Substitutions in a nanobody against a HicB family antitoxin

The target was a type II toxin-antitoxin system HicB family antitoxin from Actinomycetes.

Target sequence: MAQKHVLTAVLTPDLDGGYVAQVAELPGAISQGETVEEALVNVREAAELYLEDATAEELAALDAHPVTAAVQVSVG

Starting nanobody, numbered sequentially along the chain: QLQLVESGGGLVQPGGSLRLSCEASGFTSGNRSGGWYRQAPGKQRELVAYIFDDGDIAYADSVKGRFTISRDNAKNTVYLQMNSLRPEDTAIYYCAKYGRDSSGGIQQYWGKGTPVTVSS

Structure prediction before any mutation:
């Protein structure tokens, strides 16, 4: 069985419609899609390809997941 | 050099079936994923079905229970079996997958599409 890793996808709405998806643990795994579901399919594919040559040490490092938090800012 | 070629599209009556094929060539990755998208006139392209390297599968809600994605890794081919076809399934169907370009960059590759028309 292939070993499974659960990673963190961050989806940002694009001004022209659709979404850009990035995997926080893998800065080079970026994709886009017209819907959230499509963007998630695409970013999973990009992440799996990104990890094709990963070492066991690099794969183990994926267990150190990012913390996400909301931060309030004031502008203007 | 990296190519995806679809075949199997055509005209079919409602309730009928078609089987689409997508043959991949030139991809150097061992990743055997791929999937199907469609675009109807005047509409956005949408995901239909995707199979990942480990065999995990995603379907659009609109096709669940009617469409089945499969693959034959020896032939570098991904299939879409479309049953119980409806007029709203009319679209150009595209095969797509990610691969690496010559500089190692990750890009999505698309076939030219195969038209499917469901009409009485």
């Amino acid at each position: 069985m292939a070993q499974k890793h659960v990673l963190t996808a961050v989806l940002t709405p694009d001004l022209d419609g659709g979404y850009v998806a990035q995997v926080a643990e893998l800065p080079g795994a970026i994709s886009q899609g017209e819907t959230v579901e499509e963007a998630l399919v695409n970013v999973r594919e990009a992440a799996e390809l990104y990890l094709e040559d990963a070492t066991a040490e690099e794969l183990a490092a994926l267990d150190a997941h990012p913390v996400t938090a909301a931060v309030q800012v004031s502008v203007g | 050099q990296l190519q995806l070629v679809e075949s199997g599209g055509g005209l079919v009556q409602p309730g009928g079936s078609l089987r689409l094929s997508c043959e991949a060539s030139g991809f150097t990755s061992g990743n055997r994923s791929g999937g199907w998208y469609r675009q109807a006139p005047g509409k956005q392209r949408e995901l239909v079905a995707y199979i990942f390297d480990d065999g995990d599968i995603a379907y659009a809600d609109s096709v669940k229970g009617r469409f089945t994605i499969s693959r034959d890794n020896a032939k570098n081919t991904v299939y879409l079996q479309m049953n119980s076809l409806r007029p709203e399934d009319t679209a150009i169907y595209y095969c797509a997958k990610y691969g690496r370009d010559s500089s190692g960059g990750i890009q999505q590759y698309w076939g030219k599409g195969t038209p499917v028309t469901v009409s009485s």

All structures and outcomes described here were predicted by a model, and none was measured in an experiment.

The first design carried R100I in the binder's CDR3. Arg100 had rested against target Leu49 and hydrogen bonded to its backbone. Predicted binding was reduced, so the starting nanobody remained the parent sequence, the best so far and the basis for the next substitution. The model could not place the variant reliably. One plausible cause was that an isoleucine side chain cannot donate a hydrogen bond.

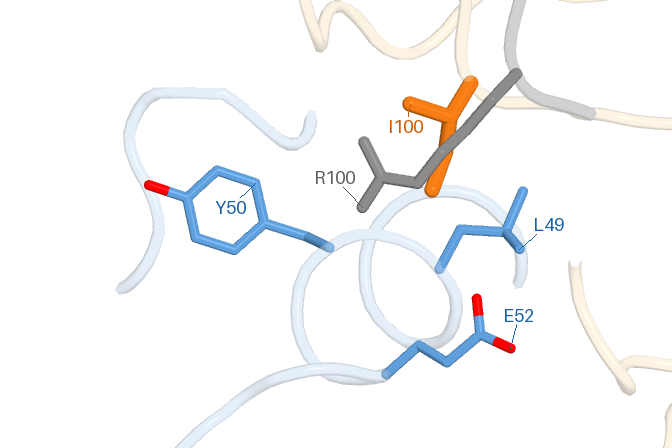
R100I beside target Leu49, Tyr50 and Glu52, with the old side chain in gray, the new one in orange and target residues in blue. Only one of the repeated predictions is pictured each time, with dashes for its possible hydrogen bonds; the description keeps to bonds found in a majority of the models.

In CDR2, Y50F removed the hydroxyl from a ring that lay against Val41 and Glu45 of a target helix. This design was a better predicted binder and became the parent sequence. Phe50 kept the same partners, although binder Gln44 lost its hydrogen bond to target Glu34. The spot beside Val41 probably suited a side chain with no polar group to strip of water.

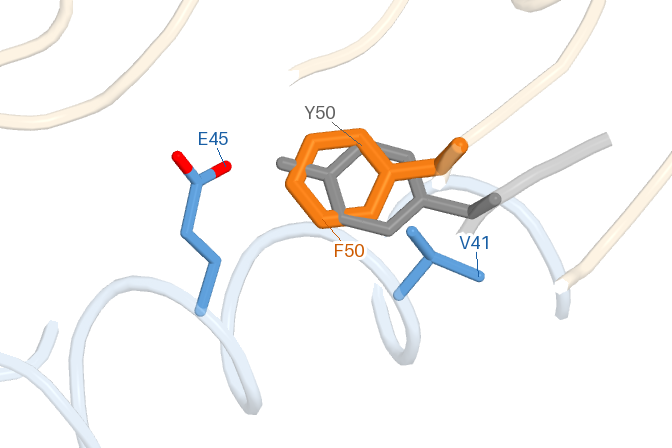
Y50F with target Val41 and Glu45.

S33M replaced a CDR1 serine that hydrogen bonded to target Glu45. The result was a predicted loss, with no trustworthy structure of the complex. Methionine is bulkier and has no hydroxyl, so it may have both broken the bond and crowded the glutamate.

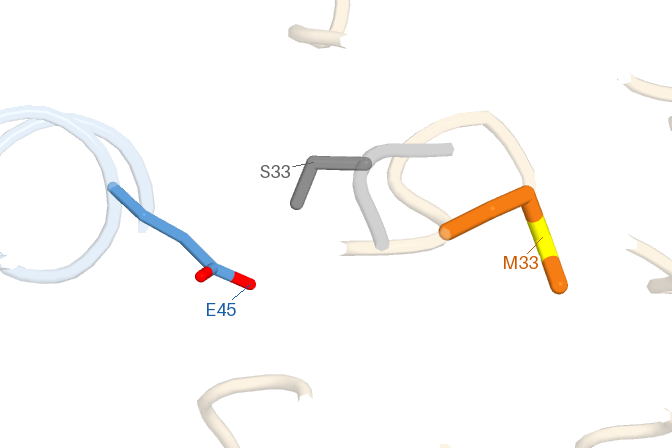
S33M next to target Glu45.

Binder Phe52, in CDR2, sat against target Val41 and Arg44, and F52D exchanged its ring for a short acid. By the model, this design was far less likely to bind. Its placement was uncertain, but the loss suggested that nonpolar contact with the valine and the arginine's stem was worth more here than a possible charge pair.

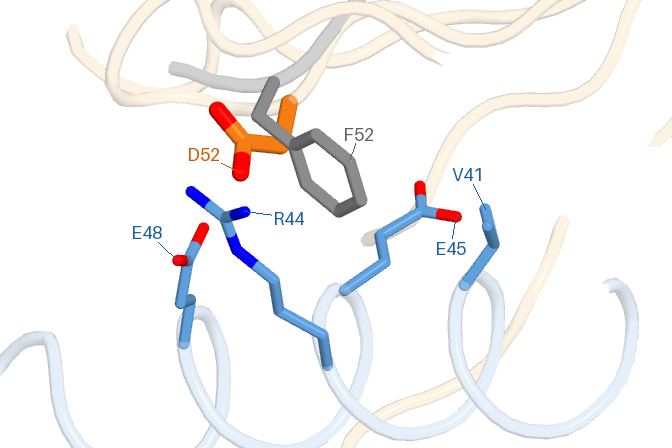
F52D laid onto the parent's pose, with target Val41, Arg44, Glu45 and Glu48.

G30R added a side chain in CDR1, where glycine had hydrogen bonded through its backbone to target Glu52. Predicted binding improved, and the substitution joined Y50F in the parent sequence. Arg30 kept that bond, lay along Glu52, hydrogen bonded to its backbone and formed a salt bridge with target Asp53. The backbone of binder Asn31 now bonded to Glu52 as well. A positive charge plausibly complemented this acidic patch.

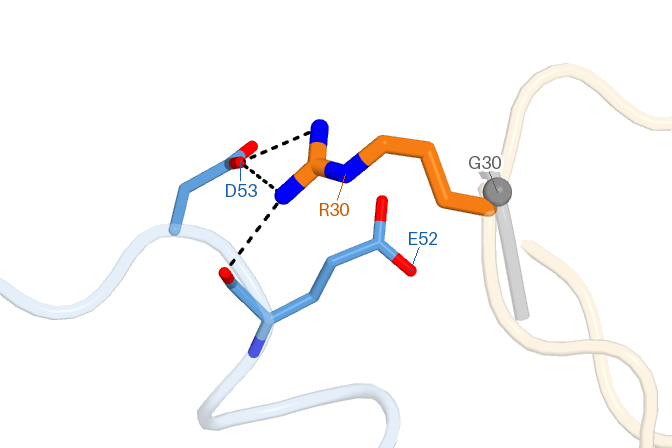
G30R with target Glu52 and Asp53.

F50Y put the hydroxyl back on the binder ring that contacted target Val41 and Glu45. This made a poorer predicted binder, and Phe50 stayed. Tyrosine touched the same residues, but backbone hydrogen bonds from binder Asn31 to target Glu52 and from binder Tyr98 to target Glu45 disappeared. The comparison agreed in both directions, supporting the idea that the hydroxyl cost more than it returned.

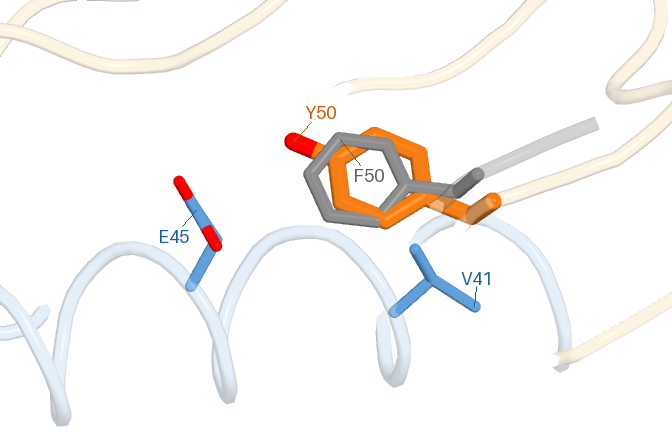
F50Y against target Val41 and Glu45.

In CDR3, I106L moved the branch point of a side chain that leaned on target Leu49 and Tyr50. Predicted binding was essentially unchanged, and the parent sequence kept isoleucine. Leucine also reached target Ala46, while binder Tyr98 and Arg100 lost their packing against target Asn42 and Leu49, respectively. Either aliphatic shape seemed adequate for this hydrophobic patch.

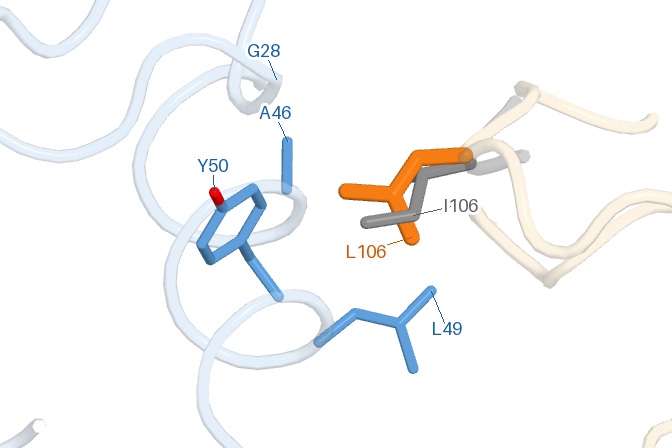
I106L among target Gly28, Ala46, Leu49 and Tyr50.

F50M swapped the CDR2 ring over target Val41 and Glu45 for a flexible nonpolar chain. The design was about as likely to bind as its parent, by the model, and was not carried forward. Met50 covered the same residues. Among the shifts elsewhere, binder Arg100 gained a salt bridge to target Glu52 and binder Tyr37 lost contact with target Glu38. Position 50 apparently needed nonpolar character more than an aromatic ring.

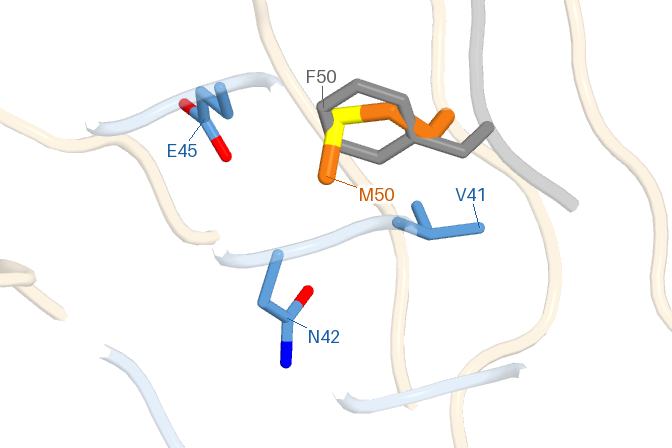
F50M with target Val41, Asn42 and Glu45.

K97N changed a CDR3 lysine that only grazed target Glu45. It brought a predicted loss. Asn97 was just as marginal a contact, but the surrounding hydrogen bonds shifted: binder Asn31 switched from target Glu52 to Glu45, binder Tyr98 lost its backbone bond to Glu45, and binder Arg100 gained one to the backbone of target Tyr50. Direct contacts did not explain the result, though lysine may have supported the loop or supplied useful charge near an acidic surface.

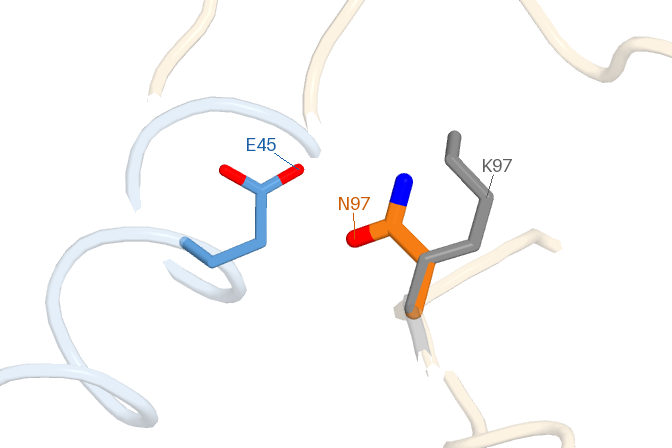
K97N near target Glu45.

Asp56 in the binder's CDR2 lay against target Arg44 and formed a salt bridge with it. With D56W, predicted binding was reduced. Despite its size, tryptophan hardly reached Arg44, so the substitution probably gave up a charge pair without adding useful packing.

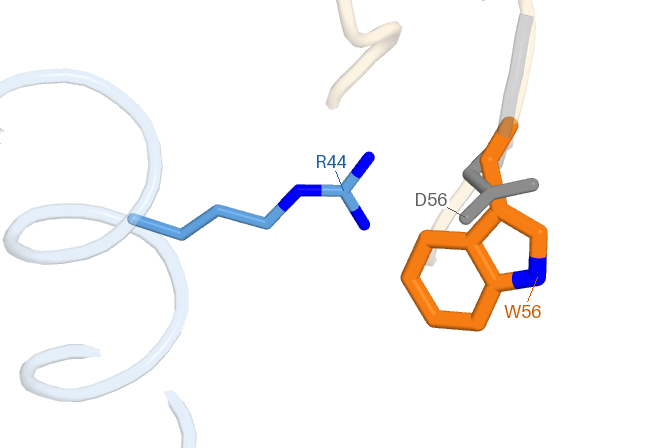
D56W beside target Arg44.

F50R put a positive charge where binder Phe50 met target Val41 and Glu45. The model rated this design less likely to bind. Arg50 retained those contacts and even formed a salt bridge with Glu45, while binder Arg100 gained a hydrogen bond to the backbone of target Tyr50. The cost of burying a charge beside Val41 may have outweighed these additions, consistent with phenylalanine and methionine faring better here than tyrosine.

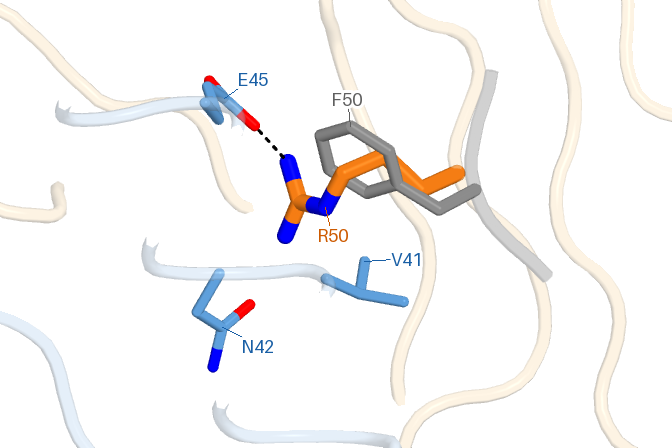
F50R with target Val41, Asn42 and Glu45.

D54W replaced the CDR2 aspartate that formed salt bridges with target Lys4 and Arg44. The predicted loss was large, and no dependable binding arrangement emerged. A bulky neutral ring could not pair with these basic residues and may also have been hard to fit between them.

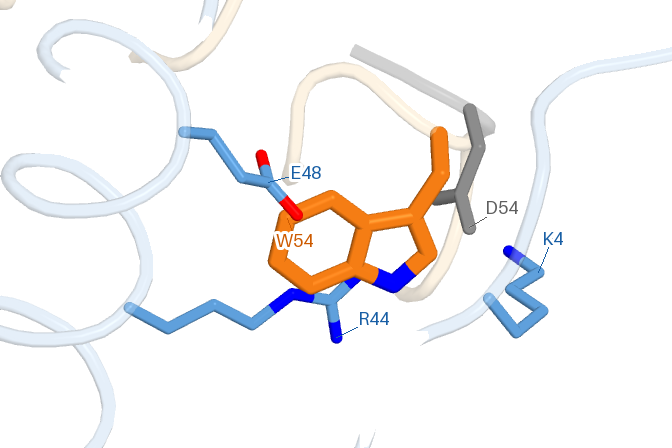
D54W laid onto the parent's pose, with target Lys4, Arg44 and Glu48.

R30K exchanged one basic residue for another in CDR1, where arginine engaged target Glu52 and Asp53. Predicted binding stayed about level, and Arg30 was retained. Lys30 kept only the backbone hydrogen bond to Glu52, which glycine had also made. Arginine's particular side-chain contacts therefore looked dispensable, and its advantage over glycine may have come from general charge attraction or a less flexible backbone.

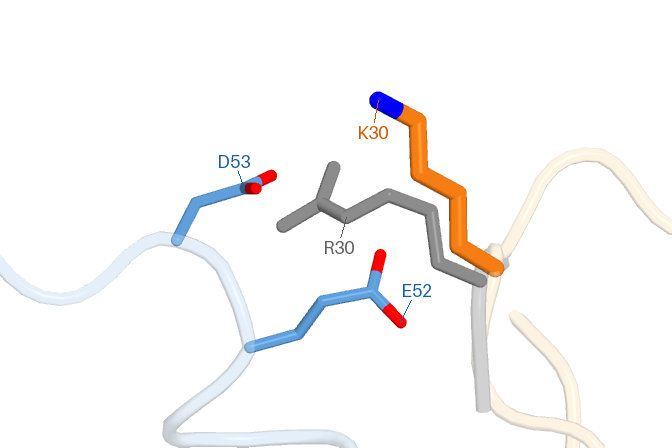
R30K beside target Glu52 and Asp53.

D53K reversed the charge of the binder's own Asp53, a CDR2 residue that merely brushed target Glu48. There was no clear predicted gain or loss, and the parent sequence stood. Lysine made equally little contact. Unlike its neighbors at 52 and 54, this position appeared to contribute little to the interface.

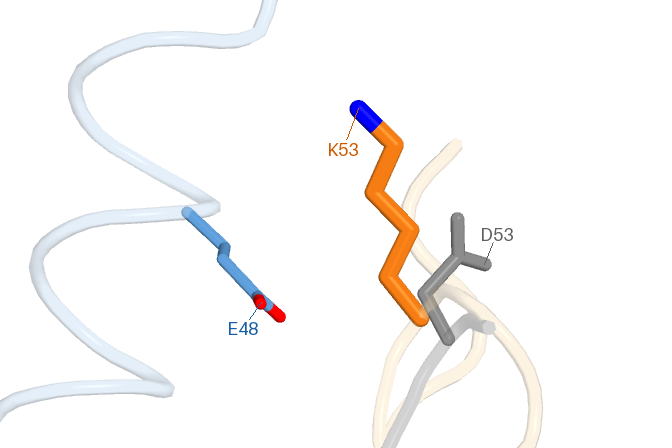
D53K near target Glu48.

R100F placed an aromatic ring in CDR3, where arginine touched target Leu49 and hydrogen bonded to its backbone. This design was a much poorer predicted binder, and the model could not settle on a pose for it. Since isoleucine had also fared worse, hydrophobic bulk seemed unable to stand in for arginine's hydrogen bonding or charge.

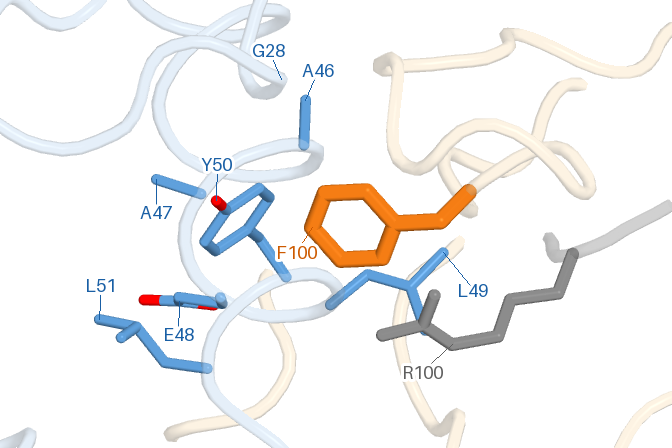
R100F laid onto the parent's pose, with target Gly28 and the stretch from Ala46 to Leu51.

F52D was tried again, now with Arg30 in the parent sequence, removing the CDR2 ring that rested on target Val41 and Arg44. Predicted binding was again sharply reduced, and the geometry of the complex was uncertain. The change in CDR1 evidently did not make up for the missing ring.

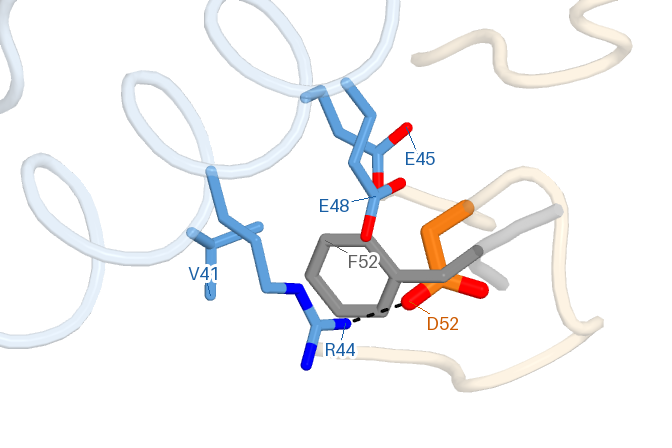
F52D with target Val41, Arg44, Glu45 and Glu48.

N31R lengthened a CDR1 residue whose contact had been a backbone hydrogen bond to target Glu52. The predicted gain was large, and this design became the parent sequence. Arg31 formed salt bridges with target Glu45 and Glu48 and lay across Glu48 and Leu49. Binder Phe52 also reached target Glu45, and binder Arg100 bonded to the backbone of target Tyr50, while binder Arg30, Tyr37 and Tyr98 gave up some contact. Arginine probably suited this helix face because its stem could cover nonpolar surface while its charged tip met the glutamates.

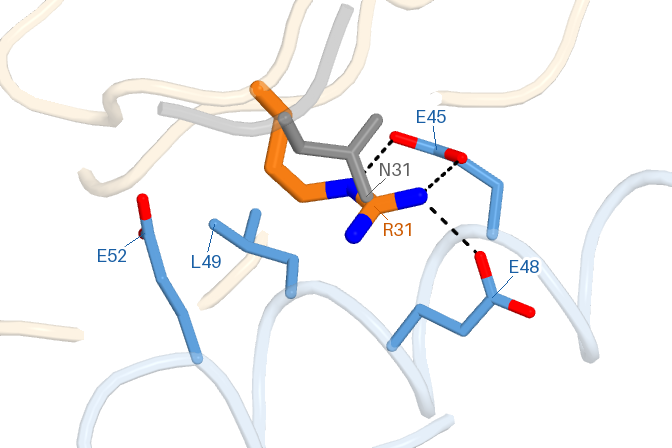
N31R among target Glu45, Glu48, Leu49 and Glu52.

R31I put a branched hydrocarbon in place of the binder arginine that paired with target Glu45 and Glu48 and touched Leu49. The design was less likely to bind, by the model. Ile31 nestled against target Leu49 and Glu52 but made no salt bridges, and binder Arg30, Tyr37 and Tyr98 recovered their earlier contacts as others were lost. Packing alone apparently could not replace the charge pairing.

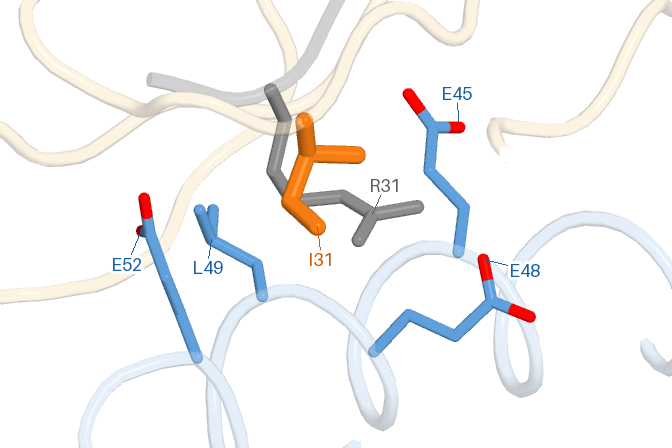
R31I with target Glu45, Glu48, Leu49 and Glu52.

R31S traded the same arginine, with its reach to target Glu45, Glu48 and Leu49, for a small polar residue. Predicted binding was reduced. Ser31 only skimmed target Glu52, and the contacts that binder Phe52 and Arg100 had gained alongside Arg31 disappeared. With asparagine, isoleucine and serine all behind arginine, the position seemed to reward a long, positively charged side chain.

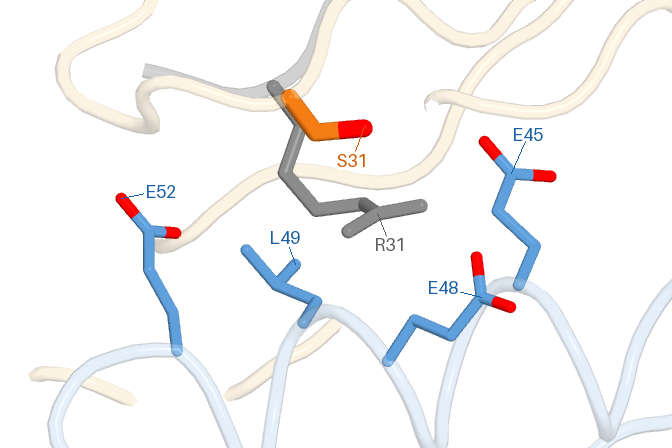
R31S beside target Glu45, Glu48, Leu49 and Glu52.

The best design overall carried G30R, N31R and Y50F. It was a far better predicted binder than the starting nanobody, and its interface was modelled with confidence.

Final sequence: QLQLVESGGGLVQPGGSLRLSCEASGFTSRRRSGGWYRQAPGKQRELVAFIFDDGDIAYADSVKGRFTISRDNAKNTVYLQMNSLRPEDTAIYYCAKYGRDSSGGIQQYWGKGTPVTVSS

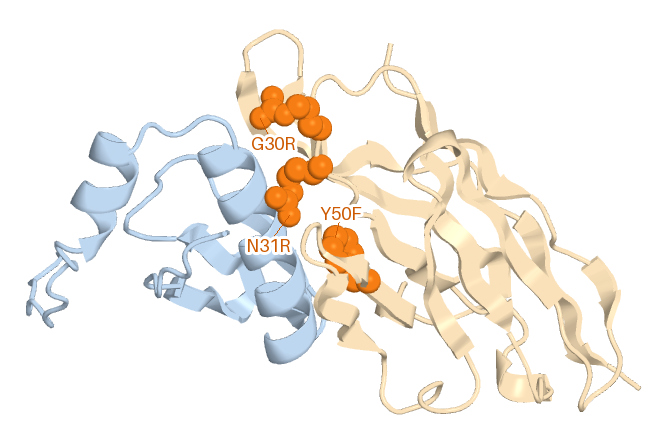
The whole final complex, with the target in pale blue, the binder in pale orange and the side chains that differ from the start as orange spheres.

Taken together, the predictions favored a binder that matched the charges in and around the target helix running from Glu38 to Glu52. The acidic group of target Glu45, Glu48, Glu52 and Asp53 was best met by arginine at binder position 31, arginine or lysine at 30, and a small hydrogen bonding serine at 33. The basic pair of target Lys4 and Arg44 called for the opposite charge, supplied by aspartates at binder positions 54 and 56. In CDR3, the model preferred Arg100, which bonded to the backbone of target Leu49 and Tyr50, and also Lys97, for less evident reasons.

The nonpolar parts of the site were best covered by phenylalanine at binder position 52 and phenylalanine or methionine at 50, both over target Val41, and by isoleucine or leucine at 106, over target Leu49 and Tyr50. Binder Ser29, Tyr37, Gln44, Leu47 and Tyr98 also made contact but were never varied. The predictions argued most strongly against aspartate at 52, tryptophan at 54 and phenylalanine at 100. More broadly, they disfavored replacing the binder's charged or hydrogen bonding contacts with hydrophobic bulk, and placing a polar or charged group at 50, even one that formed a salt bridge.